The target is the plasmid stabilization system protein ParE.

Target sequence: MNYRIELAATAKADIRETTRWLRDEASQAVADRWLAGLDKAMATLASCPLLCPVAAENDKFDVEIRELLHGRKKNKYRIIFTIRDDQVFILYVRHVVRDEIEPETAP

Starting nanobody sequence: EVQLQASGGGLVQPGGSLRLSCAASGIIFSILDTSWYRQAPGKQREVVATITDGGRTNYQDSVEGRFTISRDMAKNTVYLQMNSLKPEDTAVYFCNALVLGAGVGDYWGQGTQVTVSS

Predicted complex (target, then binder):
Amino acid sequence: MNYRIELAATAKADIRETTRWLRDEASQAVADRWLAGLDKAMATLASCPLLCPVAAENDKFDVEIRELLHGRKKNKYRIIFTIRDDQVFILYVRHVVRDEIEPETAP
Amino acid sequence: EVQLQASGGGLVQPGGSLRLSCAASGIIFSILDTSWYRQAPGKQREVVATITDGGRTNYQDSVEGRFTISRDMAKNTVYLQMNSLKPEDTAVYFCNALVLGAGVGDYWGQGTQVTVSS
């Protein structure tokens, strides 16, 4: 059975900030490609989210969190999510060189 | 597939008001935010106001208190209420939507001219 994909407010904020940063600092074309690739990557979680490893910060959260890496080289992002019943909740989309994720940053 | 149609521009005197509309058409699954941008002649396009899917708003400092962005979810339309207009507000105004899901992309409408002249 496929999982339903939901975006948390924190993940939506991450996506908006990154998309705008790429548009402003690189180009509209770069931002468009990143957004399309991210959407496709998130869609893969509908079928096999349990194949993704548990995130390193898992012990800091009240729920199990997992990560999907997206992108390559210096444009790699962590898609941080949790699974509840038939749903995948995407919590964060963060560049891999950022500091560890803390639970209090979720709205 | 997603198309944005901006309207409501025109010529107005300083201190006047205009209401811009941005109507979205096509199959729209998930809009993360909608923004109004403007571009004066010889200048770069700049963001004026943004409204998120959760309803949070953000404004450029020069328009805060004078402009109000709002959204009618049933009509898939975003509005920019522009009050106390000044000559420096003269520009072509563009709407923009950031969409995920079906029809993913960063979409732009055609511009609508706003001219504030005494």
């Amino acid at each position: 059975m496929n999982y339903r994909i939901e975006l948390a407010a924190t993940a939506k904020a991450d996506i908006r900030e990154t998309t705008r940063w790429l548009r402003d600092e690189a180009s509209q074309a770069v931002a468009d490609r990143w957004l399309a690739g991210l959407d496709k990557a998130m869609a893969t979680l509908a079928s096999c989210p349990l194949l993704c490893p548990v995130a390193a910060e898992n012990d800091k959260f009240d729920v199990e969190i997992r990560e999907l890496l997206h992108g390559r080289k210096k444009n790699k992002y962590r898609i941080i999510f949790t699974i509840r019943d038939d749903q995948v909740f995407i919590l964060y989309v963060r560049h891999v060189v950022r500091d560890e994720i803390e639970p209090e940053t979720a709205p | 597939e997603v198309q944005l149609q901006a309207s409501g521009g025109g010529l107005v005197q300083p201190g006047g008001s205009l209401r811009l509309s941005c109507a979205a058409s096509g199959i729209i699954f998930s809009i993360l935010d909608t923004s109004w941008y403007r571009q004066a002649p010889g200048k770069q396009r700049e963001v004026v106001a943004t409204i998120t899917d959760g309803g949070r708003t953000n404004y450029q400092d020069s328009v805060e208190g004078r402009f109000t962005i709002s959204r009618d979810m049933a009509k898939n339309t975003v509005y920019l209420q522009m009050n106390s207009l000044k000559p420096e507000d003269t520009a072509v105004y563009f709407c923009n939507a950031l969409v995920l899901g079906a029809g993913v992309g960063d979409y732009w409408g055609q511009g609508t001219q706003v001219t504030v002249s005494s």

Nothing here was measured: every structure and every effect on binding comes from a computer prediction.

## Step 1: Position 32

What happens when the nanobody's CDR1 is changed from leucine 32 to valine (numbering sequentially along each chain)? Predicted affinity falls. Leu32 rests against the target's Lys12 and Ile15, whereas the valine variant has no reliable modelled pose. Valine is one carbon smaller and may not reach far enough to cover this patch. The starting design remains the parent, the best design so far, on which the next replacement is made.

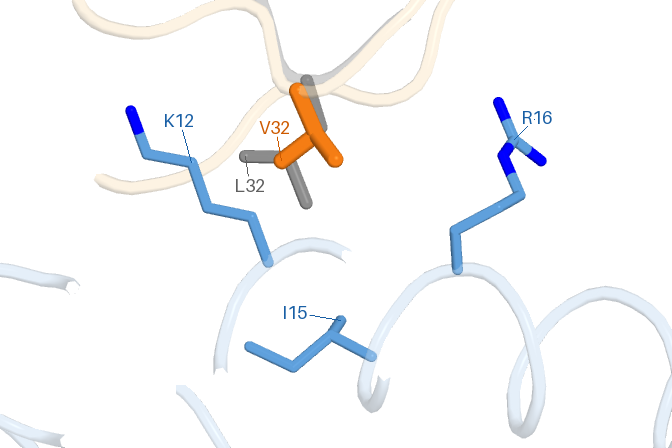
Leucine 32 to valine near the target's Lys12, Ile15 and Arg16, with the old side chain in gray, the new one in orange and target residues in blue. Throughout, dashed lines are the polar contacts of just the one model drawn; some don't hold up in repeat predictions, and the text doesn't count them.

## Step 2: Position 101

How does glycine 101 to aspartate, in CDR3, affect the complex? Computed binding goes down sharply. The backbone of Gly101 hydrogen-bonds to the target's Asp39, and with aspartate the nanobody cannot be placed with confidence. Any side chain may disturb this close backbone approach, and a negative charge near Asp39 could add to the cost. The parent keeps glycine.

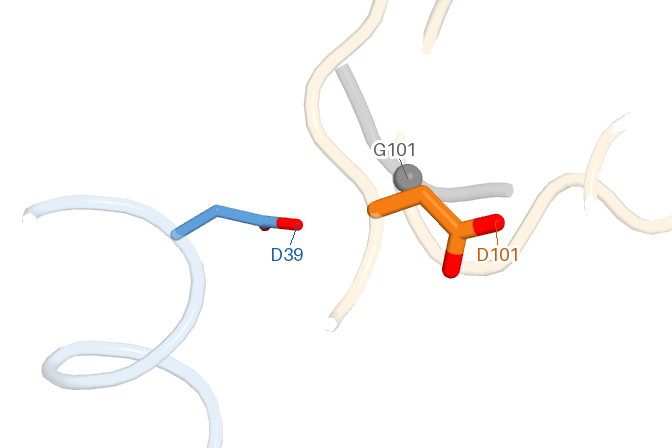
Glycine 101 to aspartate, shown with the target's Asp39.

## Step 3: Position 101 again

What about an uncharged replacement, glycine 101 to threonine? This is expected to reduce affinity too, though less severely. The pose is again uncertain, so the backbone bond to the target's Asp39 cannot be confirmed. Since threonine is neutral, charge alone cannot explain the sensitivity here, and Gly101 stays.

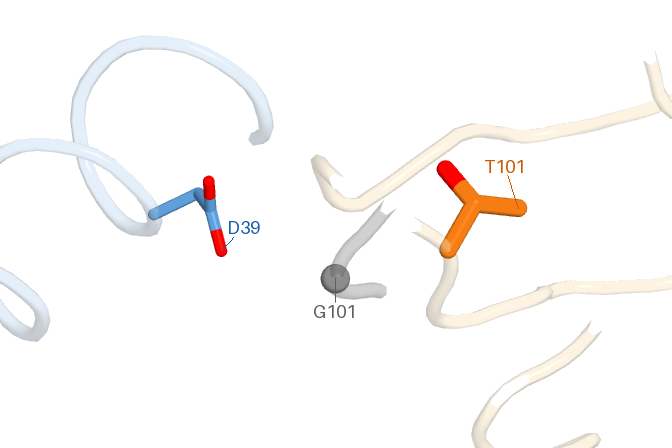
Glycine 101 to threonine, shown with the target's Asp39.

## Step 4: Positions 32 and 52

What comes of pairing leucine 32 to isoleucine in CDR1 with threonine 52 to isoleucine in CDR2? Predicted affinity rises substantially. Ile32 keeps leucine's contact with the target's Lys12, though not the one with Ile15. Thr52 only grazed the target's Arg16, while Ile52 lies against Lys12. The nanobody's Asp53 stops packing against that lysine but keeps its salt bridge to it.

Lysine has a long hydrocarbon stem beneath its charged tip, so nonpolar neighbours plus an acid plausibly suit it well. Neither replacement can be credited alone, and both pass into the new parent.

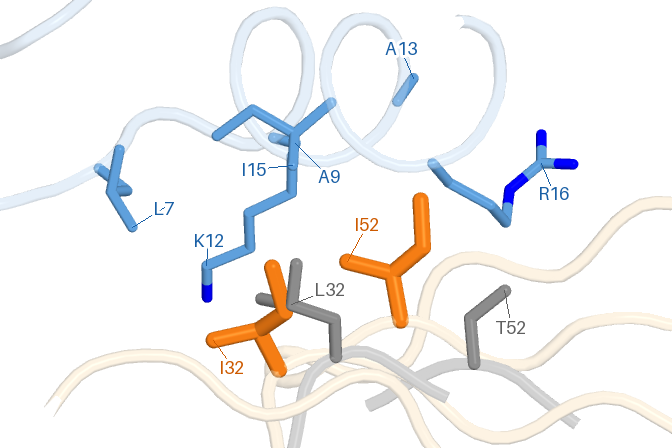
Leucine 32 to isoleucine and threonine 52 to isoleucine, with target residues including Lys12, Ala13, Ile15 and Arg16.

## Step 5: A methyl group at 101

Where does glycine 101 to alanine leave the design? It is expected to reduce affinity greatly. The backbone bond to the target's Asp39 disappears, Ala101 finds no lasting contact, and the nanobody's Val104 comes away from the target's Ala36. With even a methyl group unfavorable, the loop probably depends on glycine's small size or backbone freedom. The parent is unchanged.

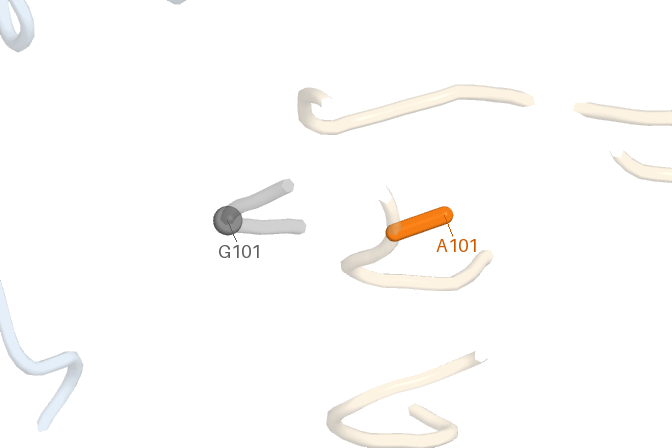
Glycine 101 to alanine, with the old binder laid onto the new pose and no target residue close enough to be drawn.

## Step 6: Positions 53 and 103

What follows from aspartate 53 to phenylalanine in CDR2, together with glycine 103 to arginine in CDR3? Computed binding drops steeply. In the parent, Asp53 holds the target's Lys12 through a salt bridge and a backbone hydrogen bond, while Gly103 has no persistent contact. The variant yields no dependable pose. Phenylalanine cannot form the salt bridge, but a bulky arginine in CDR3 could also be responsible. Neither is kept.

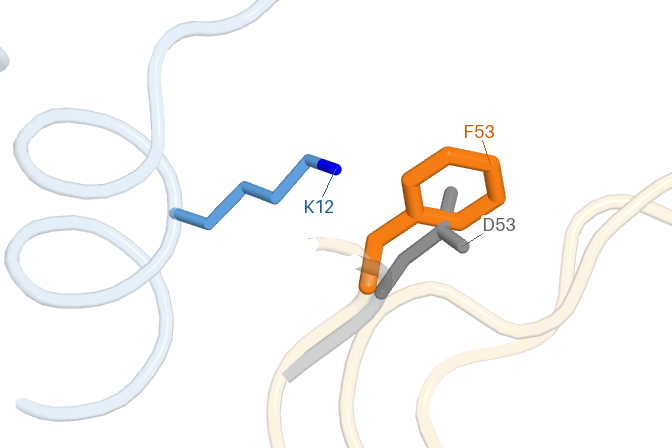
Aspartate 53 to phenylalanine beside the target's Lys12, with the variant laid onto the earlier design's pose.

## Step 7: Position 33

How does the nanobody respond to aspartate 33 to tryptophan in CDR1? Predicted affinity falls a long way. The parent's Asp33 forms a salt bridge with the target's Arg16, and with tryptophan no convincing arrangement emerges. A large neutral ring removes the charge partner and may also crowd the target helix. Asp33 is retained.

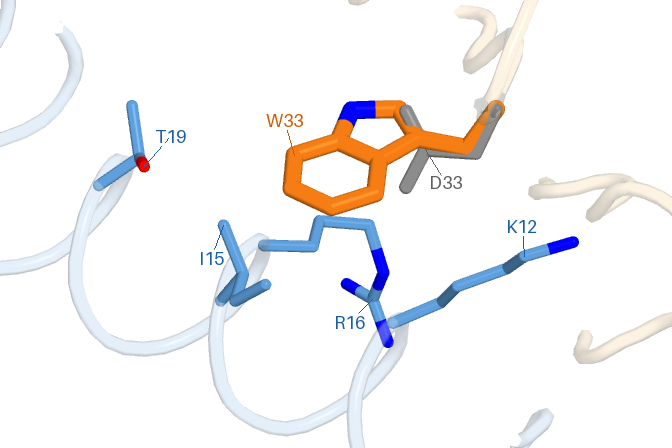
Aspartate 33 to tryptophan near the target's Lys12, Ile15, Arg16 and Thr19, with the variant laid onto the earlier design's pose.

## Step 8: Back to position 32

What is the effect of isoleucine 32 to proline? Computed binding goes down. Ile32 leans on the target's Lys12, but Pro32 makes no consistent contact. In CDR3, Leu100 picks up Lys12, yet Leu98 loses the target's Ile15, Gly101 its bond to Asp39, and Val104 its contact with Ala36. Like valine, proline may lack the reach needed here, and its ring also constrains the backbone. The parent keeps Ile32.

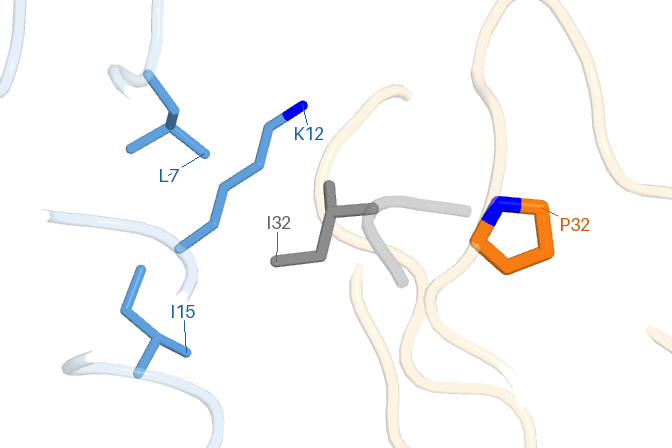
Isoleucine 32 to proline, with the target's Leu7, Lys12 and Ile15.

## Step 9: Positions 52 and 53

How does CDR2 fare with isoleucine 52 to threonine and aspartate 53 to serine? The pair is expected to reduce affinity markedly. Both parent residues engage the target's Lys12, Ile52 through nonpolar contact and Asp53 through its charge and backbone. The variant's placement is unresolved. Small polar residues presumably offer the lysine less cover and no opposite charge, though the two effects cannot be separated. Both replacements are dropped.

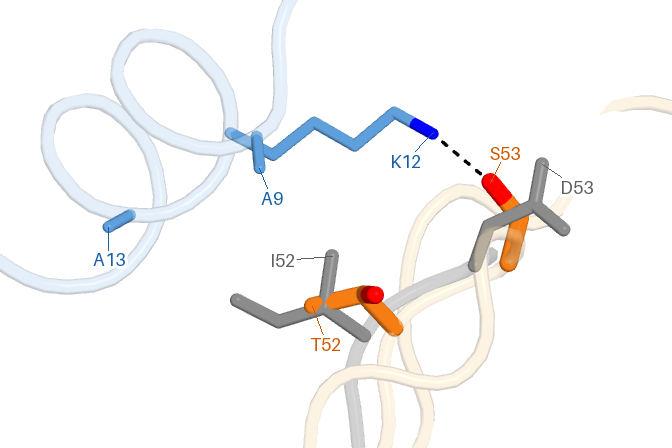
Isoleucine 52 to threonine and aspartate 53 to serine, with the target's Ala9, Lys12 and Ala13.

## Step 10: Position 98

What does leucine 98 to phenylalanine do in CDR3? Predicted affinity falls heavily. Leu98 nestles among the target's Ile15, Arg16, Thr19 and Leu35, spanning neighbouring helices, whereas the phenylalanine variant has no trustworthy pose. Both residues are hydrophobic, so shape is the likelier problem: a broad, rigid ring may not fit where leucine does. Leu98 stays.

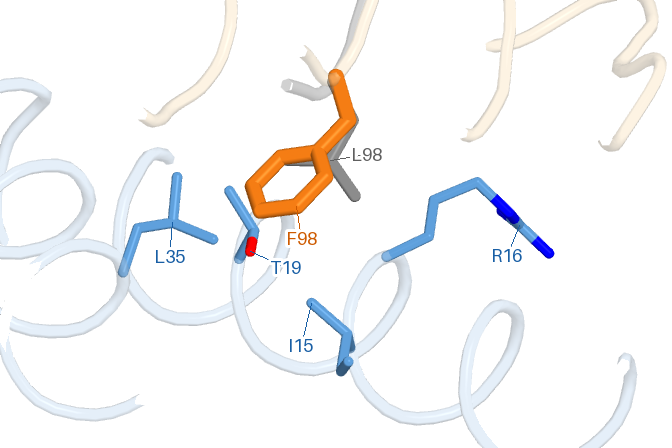
Leucine 98 to phenylalanine among the target's Ile15, Arg16, Thr19 and Leu35, with the variant laid onto the earlier design's pose.

## Step 11: Position 100

And if CDR3 is changed from leucine 100 to arginine? Computed binding goes down by a wide margin. Leu100 sits against the target's Ile15 and Asp39. Arginine might in principle pair with that aspartate, but no well-defined complex is predicted. The site seems to need leucine's nonpolar bulk more than a charge, and the parent stands.

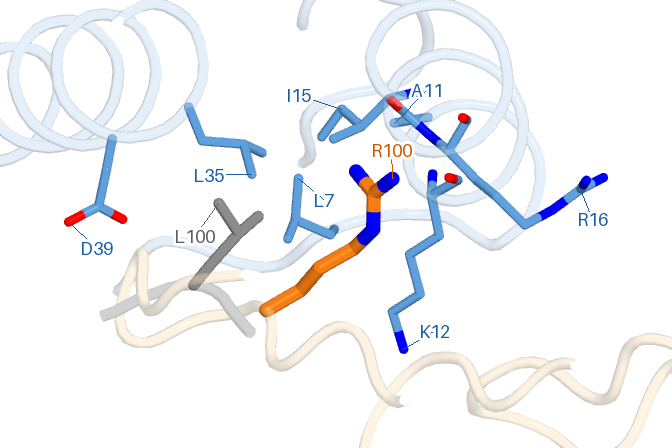
Leucine 100 to arginine near target residues including Lys12, Ile15, Leu35 and Asp39, with the variant laid onto the earlier design's pose.

## Step 12: Position 35

What results from serine 35 to glutamate in CDR1? Predicted affinity rises. Ser35 hardly reaches the target's Arg16 in the parent, whereas Glu35 lies along it and forms salt bridges with both Arg16 and Arg20. These arginines are a helical turn apart, and a longer, acidic side chain appears well suited to reaching both. Although the nanobody's Asp106 loses contact with the target's Thr19, this variant becomes the parent.

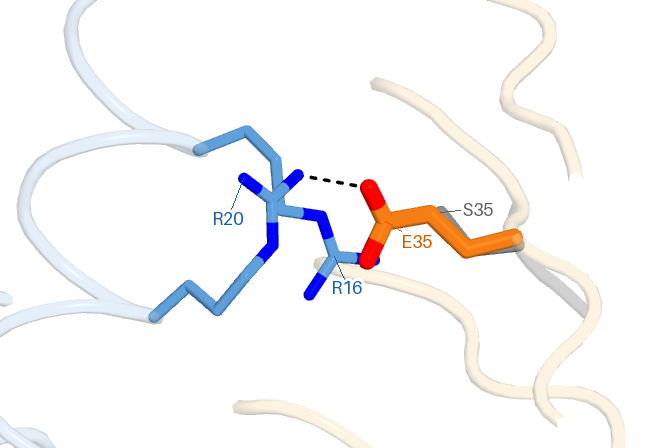
Serine 35 to glutamate, with the target's Arg16 and Arg20.

## Step 13: Position 96

How does asparagine 96 to valine, at the base of CDR3, turn out? It is expected to reduce affinity considerably. Asn96 hydrogen-bonds to the target's Arg16, while Val96 has no stable contact. The nanobody's Val47 also leaves the target's Arg20, although its Val104 gains contact with Asp39. Valine's side chain cannot accept a hydrogen bond, which probably leaves Arg16 less well accommodated. Asn96 remains.

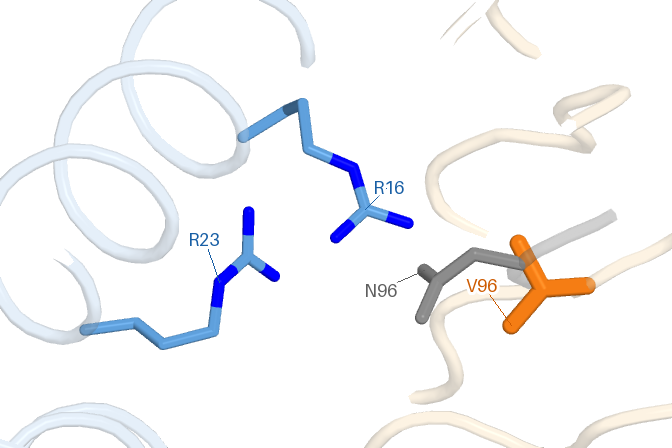
Asparagine 96 to valine, with the target's Arg16 and Arg23.

## Step 14: Position 56

What difference does arginine 56 to threonine make in CDR2? Computed binding stays about the same. Arg56 forms a salt bridge with Glu104 near the target's C-terminus, and Thr56 has no regular partner. The contacts alone do not explain why this costs so little, though an exposed salt bridge to a mobile tail may be worth little. The parent keeps Arg56.

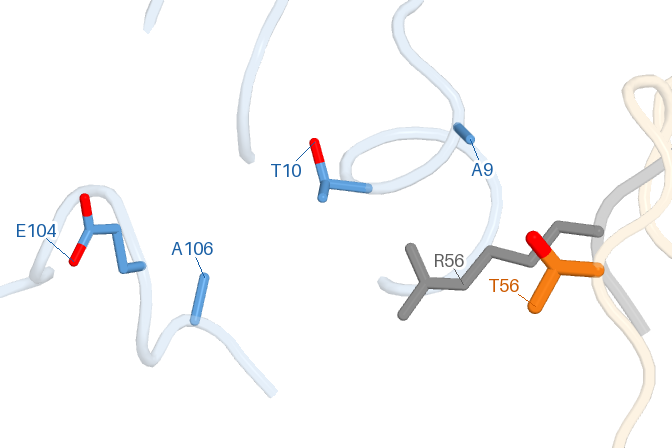
Arginine 56 to threonine, with the target's Ala9, Thr10, Glu104 and Ala106.

## Step 15: Back to position 100

What happens with leucine 100 to glycine? Predicted affinity falls sharply. In the current parent, Leu100 touches the target's Leu35 and Asp39, and without its side chain the docking becomes uncertain. Taken with the arginine result, this suggests that a nonpolar side chain helps seat the loop or hold its shape. Leu100 is kept.

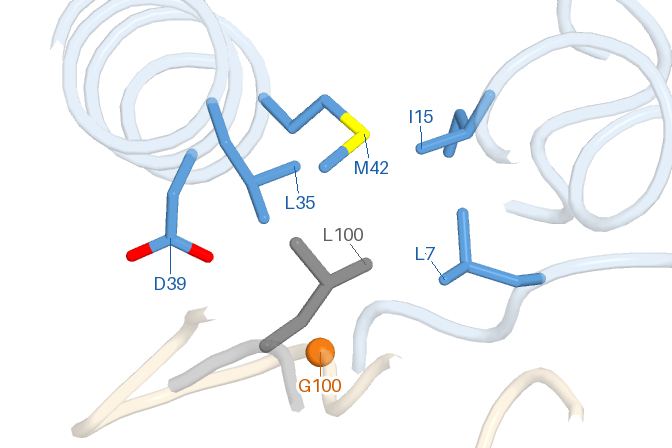
Leucine 100 to glycine, with target residues including Ile15, Leu35 and Asp39.

## Step 16: Positions 52 and 104

What is the outcome of isoleucine 52 to proline in CDR2 alongside valine 104 to isoleucine in CDR3? Computed binding goes down a great deal. Ile52 covers the target's Lys12 and Ala13, contacts that Pro52 does not sustain. Val104 meets the target's Leu35 and Ala36, but Ile104 retains only Leu35.

Elsewhere, the nanobody's Val47 loses the target's Arg20, Leu100 loses Leu35, and Gly101 loses its bond to Asp39. Proline may distort CDR2, or the larger isoleucine may displace CDR3; the pair does not reveal which. Neither is carried forward.

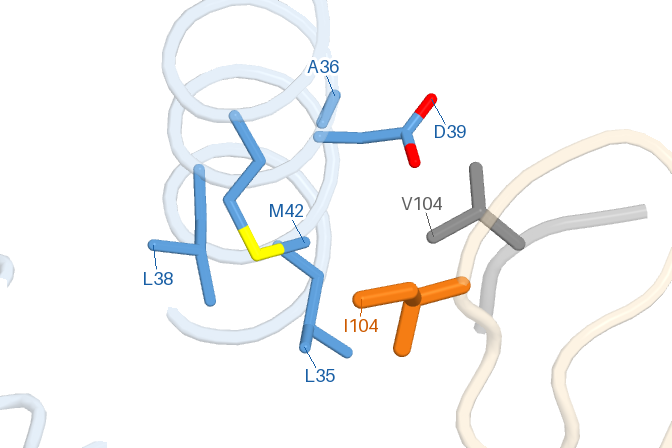
Valine 104 to isoleucine, with target residues including Leu35, Ala36 and Asp39.

## Step 17: Position 106

How does aspartate 106 to glutamate in CDR3 compare with the parent? It is expected to enhance affinity. Asp106 makes a salt bridge with the target's Arg23 and a hydrogen bond with Gln28, but lies near the like-charged Asp32. Glu106 keeps both favorable interactions, adds a salt bridge to Arg16, and rests against Thr19 and Arg23, with the close approach to Asp32 gone. The extra methylene seems to carry the charge to a better spot. The nanobody's Leu100 loses contact with the target's Leu35, but the replacement is kept.

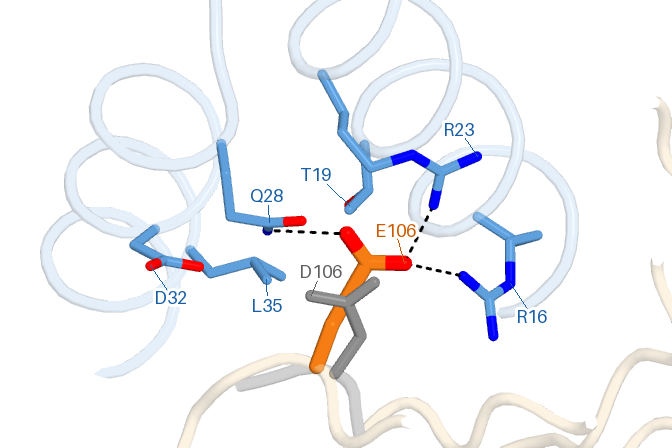
Aspartate 106 to glutamate, with target residues including Arg16, Thr19, Arg23, Gln28 and Asp32.

## What the predictions favor

The best design overall combines Ile32, Glu35, Ile52 and Glu106. Its predicted affinity is far above that of the starting nanobody, and its interface is modelled with confidence.

Final sequence: EVQLQASGGGLVQPGGSLRLSCAASGIIFSIIDTEWYRQAPGKQREVVATIIDGGRTNYQDSVEGRFTISRDMAKNTVYLQMNSLKPEDTAVYFCNALVLGAGVGEYWGQGTQVTVSS

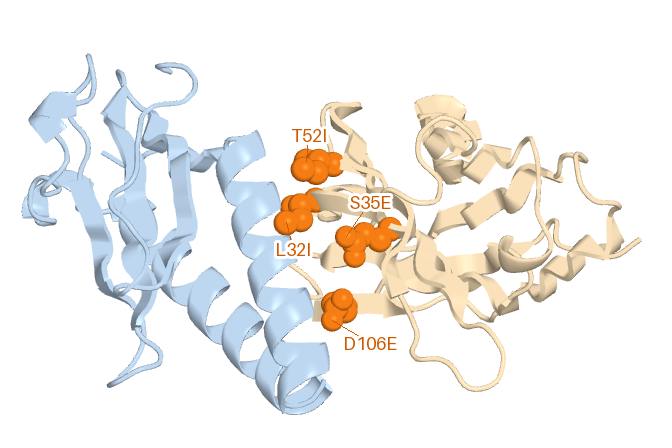
The whole final complex, with the target in pale blue, the binder in pale orange and side chains that differ from the start as orange spheres.

The predictions favor acidic side chains long enough to reach the target's row of Arg16, Arg20 and Arg23. Arg16 is the hub, met by the nanobody's Asp33, Glu35 and Glu106 and by the neutral amide of Asn96. Glu35 also reaches Arg20, and Glu106 reaches Arg23. The nanobody framework contributes too, with Val47 against Arg20 and with Tyr37 and Trp108 against Arg23.

Around the target's Lys12, the favored arrangement is nonpolar cover from the nanobody's Ile32 and Ile52, with an opposite charge from Asp53. Toward the target's Ile15, Leu35 and Ala36, it is aliphatic residues of moderate size in CDR3: Leu98, Leu100 and Val104. Glycine is preferred at nanobody position 101, where the backbone bonds to the target's Asp39.

On this computed evidence, avoid adding a side chain at 101, putting aromatic rings at 33 or 98, shortening the side chain at 32, losing the hydrogen bond at 96, or trading Leu100 for a charged or minimal residue. Changes at 52, 53, 103 and 104 call for caution, although they were only tried in pairs.